# Shaping a minibinder against a Corynebacterium methyltransferase

The target is methylated-DNA--[protein]-cysteine S-methyltransferase from Corynebacterium.

Target sequence: MSLLHGSTLAFCDTPLGTLRIVGTDNAVSRILFPHEALPDFPDLPDSPVTPPALQSSTAVDACVQQLREYFAGQRTSFDLALAPEESSGFQARVREELTRVGFGQRLTYSQLAGLAGNPRATRAAGSACARNPLPIVVPCHRIIRSDGTLGNYRGGSAAKTFLLGLEAQRS

Starting binder sequence: MKESLEEVIEYWEKNKDKMDEKELDKVEEKLFWFVENPENPEQHEKAYKYYRKVDKLLIKIMEEREKQ

Predicted starting complex, target first:
């Protein structure tokens, strides 16, 4: 099934449920949690009844494999071709800094905002995290509020708690 | 009891030109709860759409404050 010209879809079973991985020949562009709809792809299948054997992408296949390794405790970082950042300015710098937050590390939203060049832009840093099209791989789950509460997460609080717990146990 | 998504959207549509930042923050938080806890994919898509509208306005307000 082609969602757009050159797009592919794969499924990755995880402890968080079945993730959908969307990409092109060259790059992964979206990762979706089980409950999510993607506005640009309104007809995405809900589950992998029978994945098409001919719909593959080197980048998407690599993402599925690396996610399996991550959840199996065999990988702590990702080496993937990712779609270019579409945002610019501060939000692009936030995404760049997110990629540098390591496995098992946590930052606050204000710390992330400071690293991205404006320590007073905590809300804009939070917005960049909530809009992250590539959760887990770009680790916005590692950003929490200064009072220790989780903050917004596309995957929901249970998924964020799980990812943080998994990383704490394996660090 | 928690408001429905439709109630939150209706409140925002009626009052968005009159809301201060604190009220906008509350609306954004309510909308994002539905982003995190949708009953179905259609509700998720609608909640995310409105969350983005409110969030964009909040960021604009903060940027304008920083210029003053």
């Amino acid at each position: 099934m082609s969602l757009l010209h050159g797009s592919t879809l794969a499924f990755c079973d995880t402890p968080l449920g079945t993730l959908r991985i969307v990409g092109t020949d060259n790059a992964v562009s979206r990762i979706l949690f089980p409950h999510e709809a993607l506005p640009d792809f309104p007809d995405l299948p809900d589950s992998p009844v029978t994945p098409p054997a001919l719909q593959s992408s080197t980048a998407v296949d690599a993402c599925v494999q690396q996610l399996r390794e991550y959840f199996a405790g065999q990988r702590t970082s990702f080496d993937l071709a990712l779609a270019p950042e579409e945002s610019s300015g501060f939000q692009a710098r936030v995404r760049e800094e997110l990629t540098r937050v390591g496995f098992g590390q946590r930052l606050t939203y204000s710390q992330l905002a400071g690293l991205a060049g404006n320590p007073r832009a905590t809300r804009a840093a939070g917005s960049a995290c909530a809009r992250n099209p590539l959760p887990i791989v770009v680790p916005c789950h590692r950003i929490i509020r200064s009072d220790g509460t989780l903050g917004n997460y596309r995957g929901g609080s249970a998924a964020k708690t799980f990812l943080l717990g998994l990383e704490a146990q394996r660090s | 009891m928690k408001e429905s998504l439709e109630e939150v959207i209706e409140y925002w549509e009626k009052n968005k030109d009159k809301m201060d930042e604190k009220e906008l923050d509350k609306v954004e938080e309510k909308l994002f709860w539905f982003v995190e806890n949708p009953e179905n994919p259609e509700q998720h898509e609608k909640a995310y759409k409105y969350y983005r509208k409110v969030d964009k306005l909040l960021i604009k307000i903060m940027e304008e404050r920083e210029k003053q």

Every structure and outcome here is a computed prediction, with nothing measured in a laboratory.

## Trial 1

Would the E36D/E66Q variant be preferred over the starting binder for engaging the target?

Prediction: No, the starting binder binds far better and remains the working design.

Binder Glu36, in helix 2, hydrogen-bonds to the backbone of target Tyr153 and rests against Gly156, while binder Glu66 only grazes the target. Aspartate keeps the charge but shortens the reach. The variant cannot be placed reliably, so its contacts are unknown.

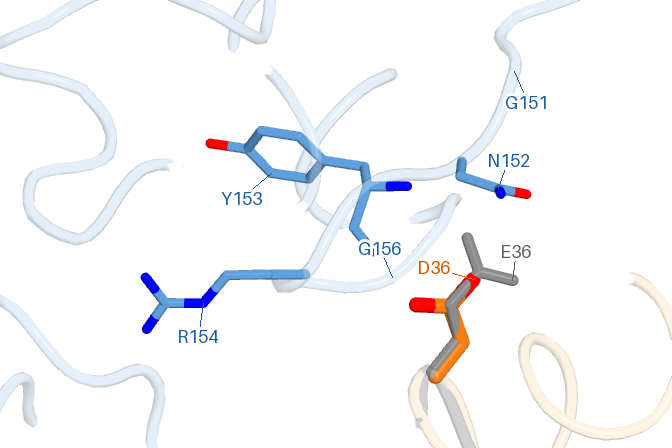
E36D laid onto the earlier pose, with the old side chain gray, the new one orange and target residues, including Tyr153 and Gly156, blue. Throughout, dashed lines are the polar contacts of just the one model drawn; the discussion ignores those that don't recur across predictions.

## Trial 2

Would the E28S/E36K variant bind more weakly than the working design, or more strongly?

Prediction: Much more weakly, most likely.

Serine cannot keep binder Glu28's salt bridge to target Arg123, and lysine reverses the charge at position 36. Either could explain why no dependable pose emerges.

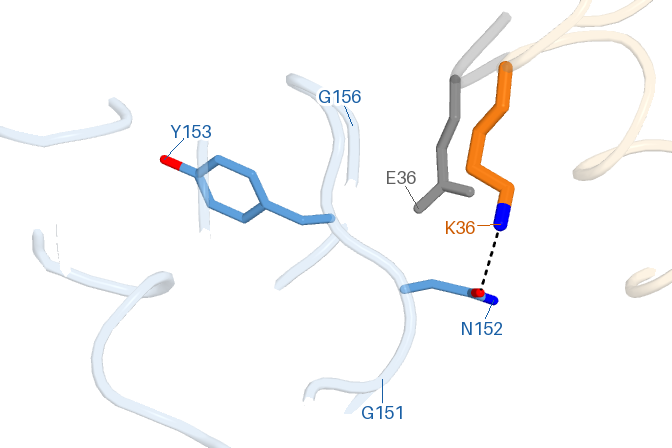
E36K beside target Asn152, Tyr153 and Gly156.

## Trial 3

Is binding lower or higher after E21R/F32Q?

Prediction: Far lower.

Binder Phe32, in helix 2, nestles against target Ala130, Asn152 and Tyr153. Glutamine gives up that aromatic surface, while arginine at 21 puts a positive charge near target Arg123. Both plausibly hurt, though the variant's placement is uncertain.

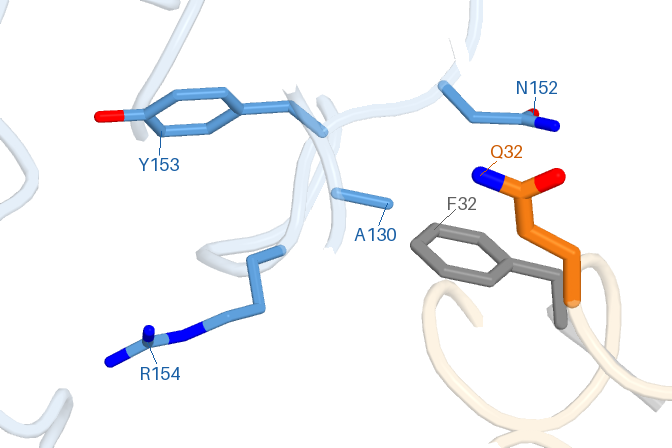
F32Q with target Ala130, Asn152 and Tyr153.

## Trial 4

Does E45I/D55T favour binding or disfavour it?

Prediction: It disfavours it.

In binder helix 3, Glu45 lies against target Pro39, and Asp55 hydrogen-bonds to target Ser127. Both replacements branch close to the backbone, which may suit these contacts and the helix less well. No reliable pose is available to check this.

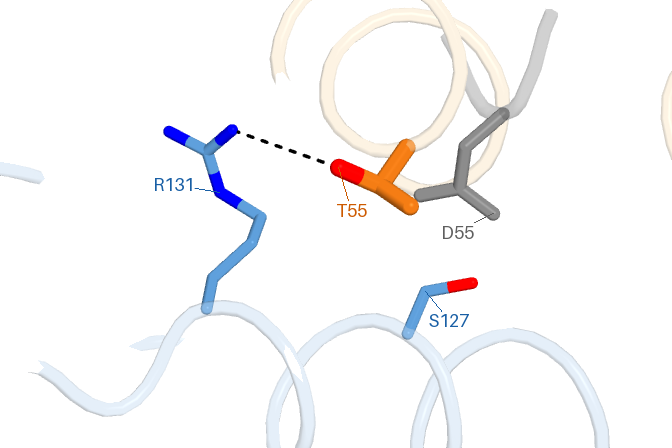
D55T with target Ser127 and Arg131.

## Trial 5

Is E36L/Y51H/E66R deleterious to binding?

Prediction: Yes, severely.

Leucine leaves binder position 36 without a polar group, histidine shrinks a ring that skims target Ser127 and Ala130, and binder Arg66 may repel target Arg120. The complex is too uncertain to single out a cause.

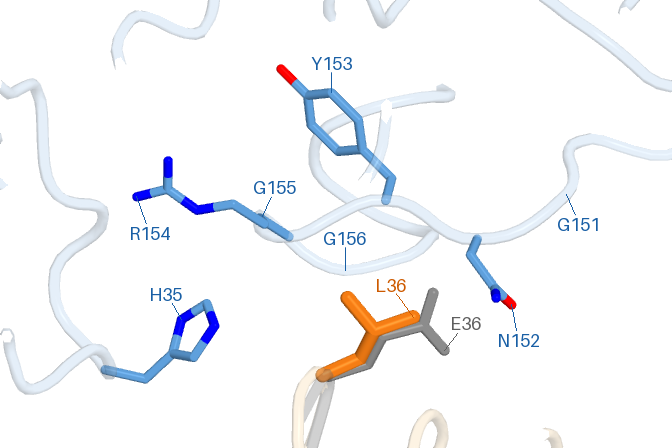
E36L laid onto the earlier pose, near target Tyr153 and Gly156.

## Trial 6

Does H44W/M62E damage the interface?

Prediction: No, it likely benefits binding greatly, and both replacements enter the working design.

Binder Met62 simply leaned on target Arg123. Glu62 touches Ala121 as well and hydrogen-bonds to the backbone of target Thr122, Arg123 and Ala124. These residues begin a helix, where exposed backbone NH groups probably welcome a carboxylate.

Binder Trp44 trades histidine's hydrogen bond to the target Ala37 backbone for packing across target Glu36, Ala37 and Pro39. Elsewhere, binder Glu28 gains a hydrogen bond to target Asn152, and binder Arg65 a backbone hydrogen bond with target Arg120. The credit cannot be divided between the replacements.

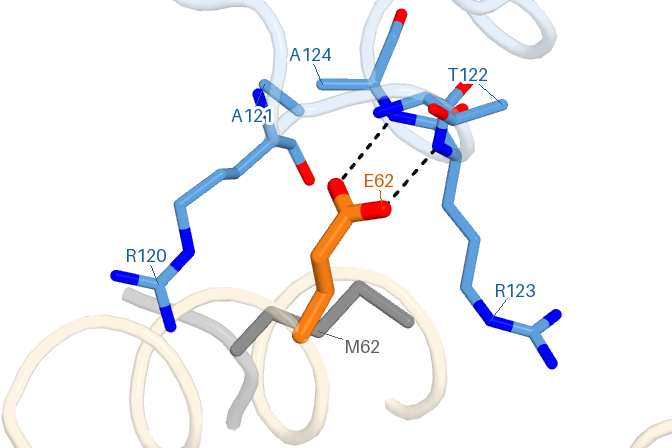
M62E with target Ala121, Thr122, Arg123 and Ala124.

## Trial 7

Would D25T/P41K/L58N be preferred over the working design?

Prediction: No, the working design binds far better.

Binder Thr25 loses aspartate's salt bridge to target Arg123, though Asn58 still touches that arginine. Binder Lys41 pairs with target Asp46 but approaches the like charge of Arg20. Target Arg123 also leaves binder Glu21 for Glu28, Asp55 and Glu62, so new salt bridges apparently need not compensate for old ones.

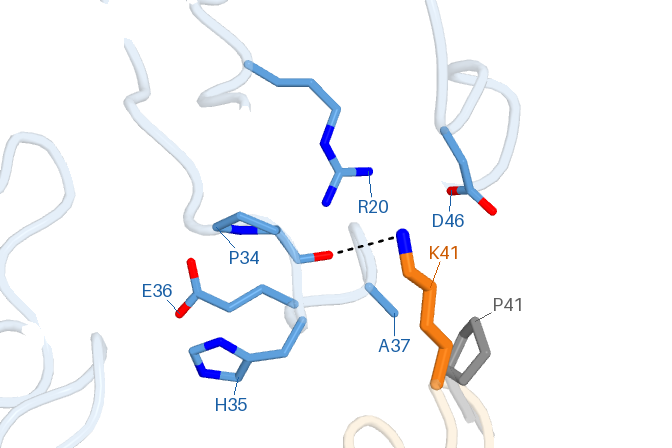
P41K with target Arg20, Pro34, Ala37 and Asp46.

## Trial 8

Would the E36Y/E62Q/R65F variant bind more weakly or more strongly?

Prediction: Far more weakly, most likely.

All three binder positions make hydrogen bonds in the working design. Glutamine removes the charge facing the start of the target helix, while rings replace flexible side chains at 36 and 65. Any could contribute, and the variant finds no convincing pose.

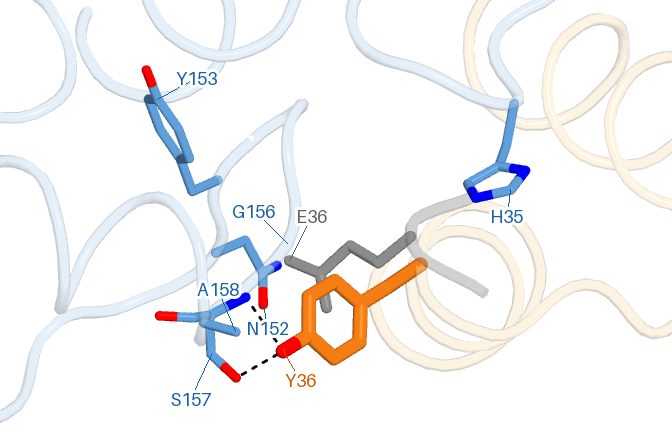
E36Y with target His35, Tyr153 and Gly156.

## Trial 9

Is binding lower or higher after L58N/I59T/R65H?

Prediction: Much lower.

Binder Asn58 stays against target Arg123, and Thr59 hydrogen-bonds to that arginine, whereas Ile59 covered target Ala124. Binder His65 loses the link to target Arg120, and binder Glu21 and Asp25 cede Arg123 to other acids. Losing hydrophobic surface here may cost more than the new polar contacts return.

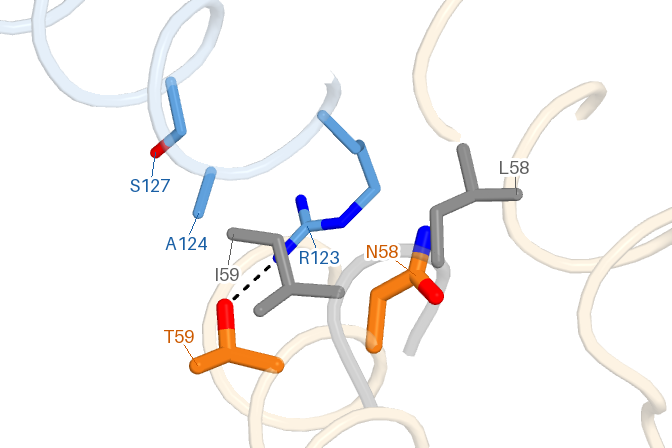
L58N/I59T with target Arg123, Ala124 and Ser127.

## Trial 10

Does V35N/W44H favour binding or disfavour it?

Prediction: It strongly disfavours it.

Binder His44 recovers its bond to the target Ala37 backbone but loses Pro39, and the hydrogen bonds gained by binder Glu28 and Arg65 disappear. Position 35 only brushes target His35 either way. This suggests tryptophan matters, although asparagine could also unsettle binder helix 2.

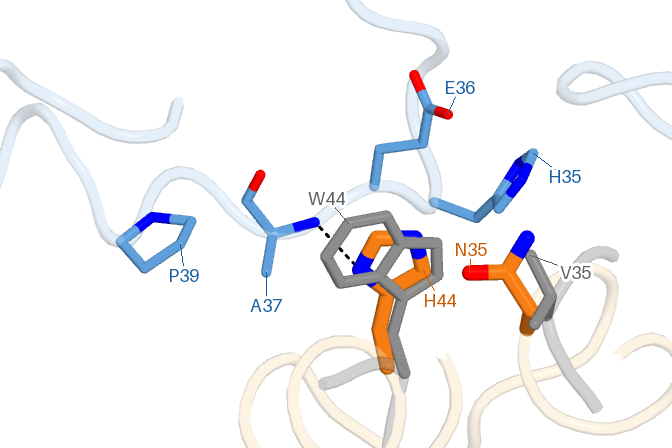
V35N/W44H with target His35, Glu36, Ala37 and Pro39.

## Trial 11

Is I59V/E62M deleterious to binding?

Prediction: Yes, highly deleterious.

Methionine cannot reproduce binder Glu62's hydrogen bonds to the target backbone, and valine offers target Ala124 less surface than isoleucine. The pose is unresolved, but the result fits an anchoring role for Glu62.

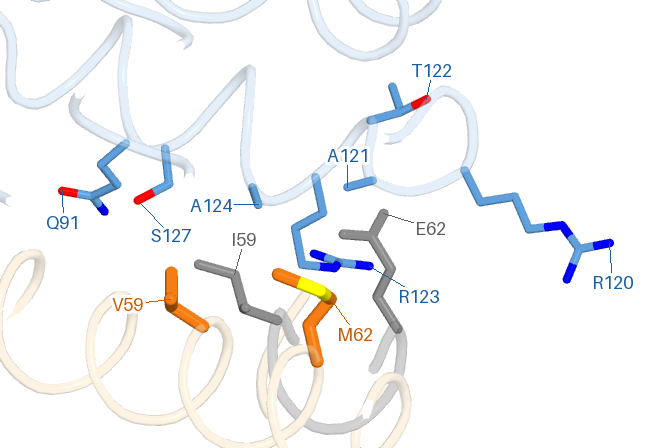
I59V/E62M with target Thr122, Arg123, Ala124 and Ser127.

## Trial 12

Does D25K/E36K damage the interface?

Prediction: Yes, binding likely suffers badly.

Two acids in binder helix 2 turn positive. Lys25 would probably repel target Arg123, which Asp25 attracts, and Lys36 appears in a second losing variant. No trustworthy pose shows which matters more.

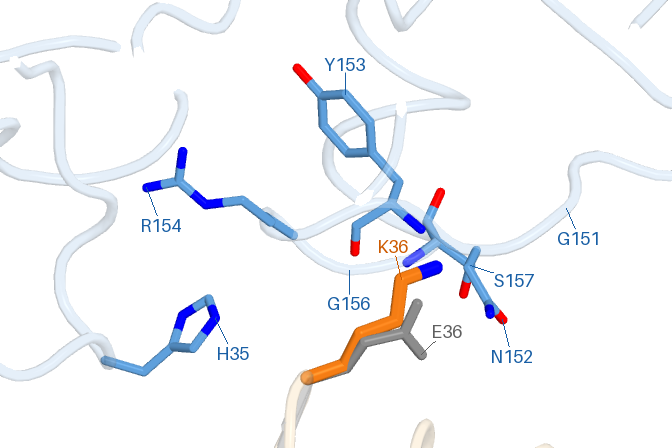
E36K laid onto the earlier pose, near target Tyr153, Arg154 and Gly156.

## Trial 13

Would E62Y/R65Y be preferred over the working design?

Prediction: No, the working design binds much better.

Binder Glu62 and Arg65 hold the target stretch from Arg120 to Ala124. Bulky, neutral tyrosines seem poor substitutes in that hydrogen-bond network, although their own contacts cannot be assigned.

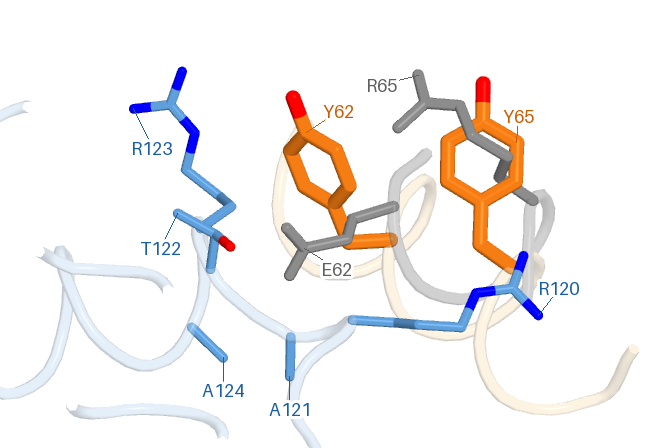
E62Y/R65Y with target Arg120 through Ala124.

## Trial 14

Would the D55Y/E62Y variant bind more weakly or more strongly?

Prediction: Much more weakly, most likely.

Binder helix 3 loses the carboxylates that bond to target Ser127 and the nearby backbone, and no clear pose remains. Crowding and lost negative charge beside an arginine-rich surface are both plausible causes.

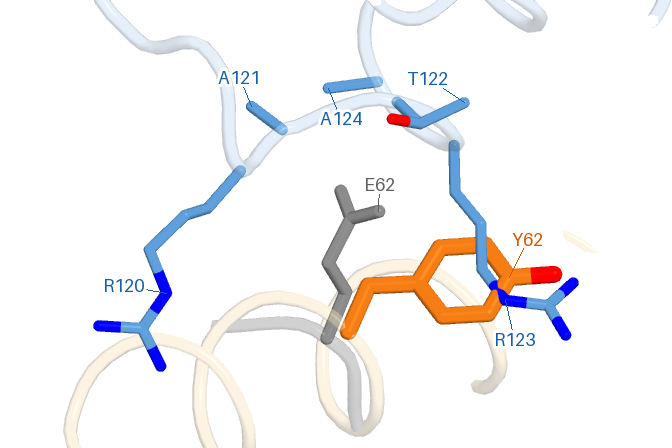
E62Y laid onto the earlier pose, beside target Thr122, Arg123 and Ala124.

## Trial 15

Is binding lower or higher after E21D/E36T?

Prediction: Neither; it is essentially the same, and the working design is unchanged.

Binder Asp21 loses glutamate's salt bridge to target Arg123. Binder Thr36 keeps contact with target Gly156 without the bond to Tyr153. Binder Arg65 also loses its backbone bond, while Trp44 gains target His35. These lost bonds therefore seem dispensable here, and earlier losses involving position 36 may reflect side-chain fit or the accompanying replacements.

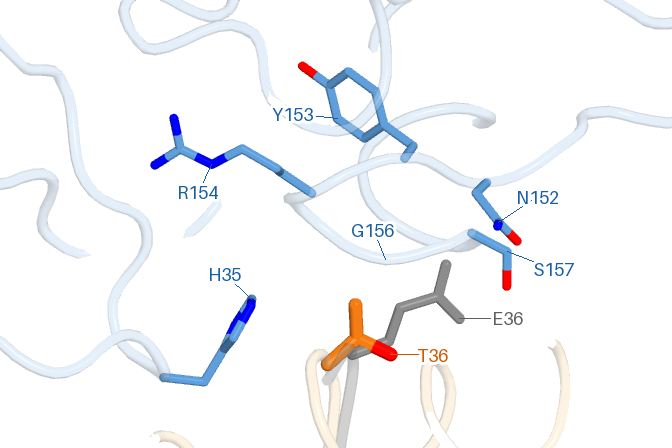
E36T with target Tyr153 and Gly156.

## Trial 16

Does D25S/W44F/E62S favour binding or disfavour it?

Prediction: It disfavours it heavily.

Binder Ser25 reduces a salt bridge with target Arg123 to a hydrogen bond, and Phe44 shifts onto target His35, Glu36 and Arg154. Binder Ser62 makes no lasting contact, probably because it is too short to reach the target backbone.

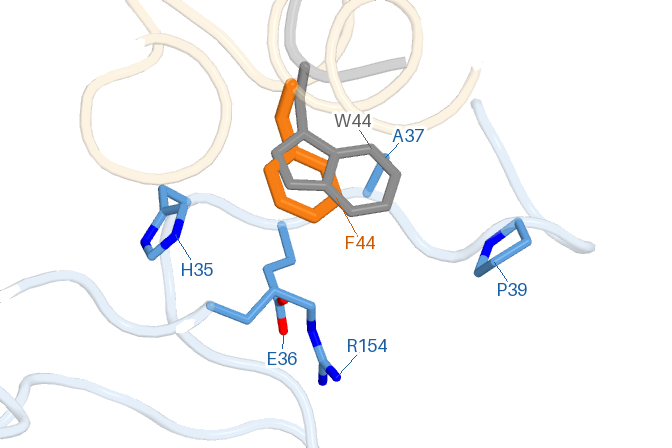
W44F with target His35, Glu36 and Arg154.

## Trial 17

Is P41Y/E45Q/Y51W deleterious to binding?

Prediction: No, it is advantageous, and all three replacements join the working design.

Binder Pro41 and Tyr51 hardly reached the target. Now Tyr41 lies against target Glu36 and Ala37, and Trp51 against target Ala130 and Arg131. Binder Gln45 has no stable contact, and Trp44 lets go of target Ala37 and Pro39. The larger rings plausibly fill enough space to outweigh those losses.

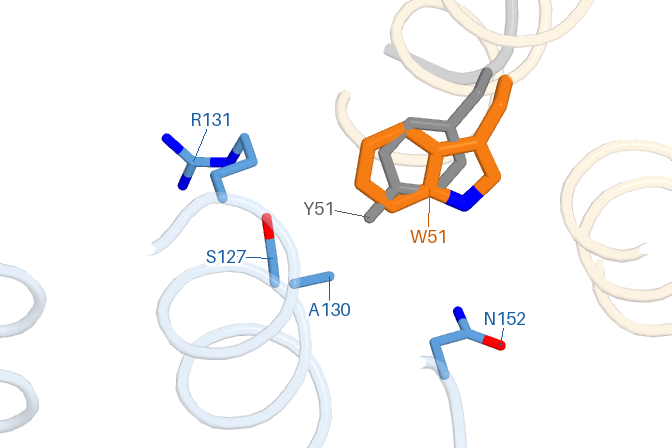
Y51W with target Ala130 and Arg131.

## Trial 18

Does Y48W/E66I damage the interface?

Prediction: No, it likely benefits binding, and both replacements are carried forward.

Binder Tyr48 only skimmed target Arg131, whereas Trp48 rests on both Arg131 and Arg154. Binder Ile66 keeps glutamate's contact with target Arg120 and adds Ala121. Arginine offers a flat charged group and a hydrocarbon stem to pack against, so either replacement could be helping.

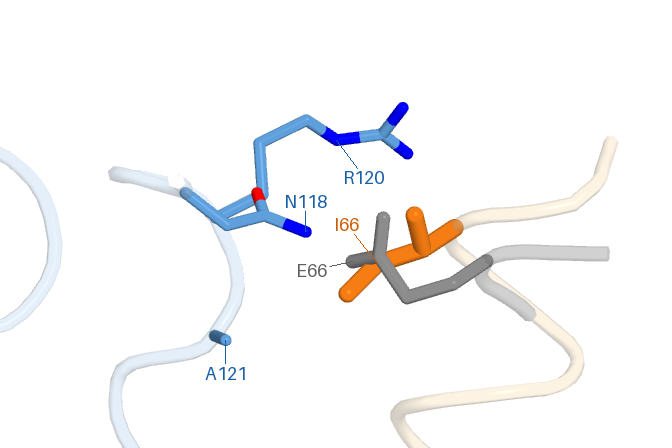
E66I with target Asn118, Arg120 and Ala121.

## Trial 19

Would Y41K/W51A/I66V be preferred over the working design?

Prediction: No, the working design binds far better.

Binder Lys41 keeps target Ala37 but loses its neighbours Glu36 and Leu38 and nears positive Arg20. Binder Ala51 no longer reaches target Ala130 or Arg131, and Val66 loses target Ala121. Binder helix 2 sheds contacts too. Reduced packing probably contributes, despite some gains elsewhere.

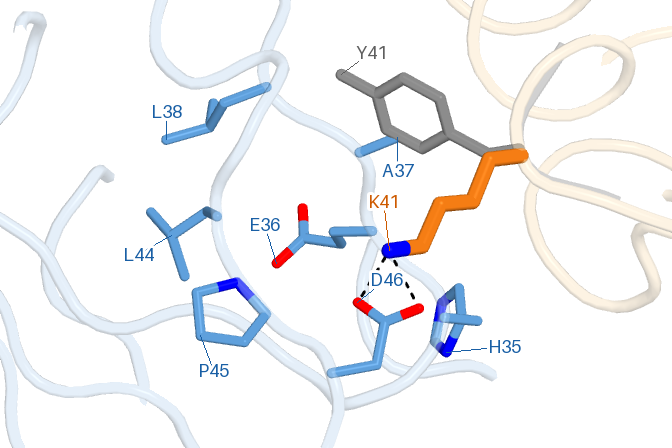
Y41K with target Glu36, Ala37 and Leu38.

## What this target wants

The best design comes from trial 18 and is predicted to bind far better than the start. It carries P41Y/H44W/E45Q/Y48W/Y51W/M62E/E66I, all in helix 3.

Final binder sequence: MKESLEEVIEYWEKNKDKMDEKELDKVEEKLFWFVENPENYEQWQKAWKYWRKVDKLLIKIEEERIKQ

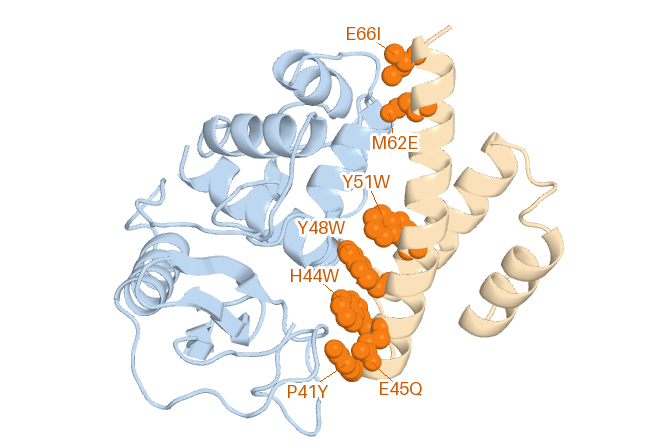
The final complex, with the target pale blue, the binder pale orange and side chains that differ from the start as orange spheres.

Because replacements always came in groups, each position's preference is an inference. Along binder helix 3, the predictions favour large aromatics: Tyr41 and Trp44 on the target loop from His35 to Leu38, and Trp48 and Trp51 around target Ala130, Arg131 and Arg154. They also favour binder Glu62 at the start of the target's Thr122 helix, Asp55 beside target Ser127, and hydrophobic side chains at 58, 59 and 66.

On binder helix 2, they favour keeping Asp25 paired with target Arg123, Glu28 near target Asn152, and Phe32 against target Ala130, Asn152 and Tyr153. Binder position 36 accommodates glutamate or, at least alongside Asp21, threonine.

The predictions argue against adding positive charge near the target's arginines, replacing binder Glu62, shrinking the aromatic contacts, or trading hydrophobic packing for small polar side chains.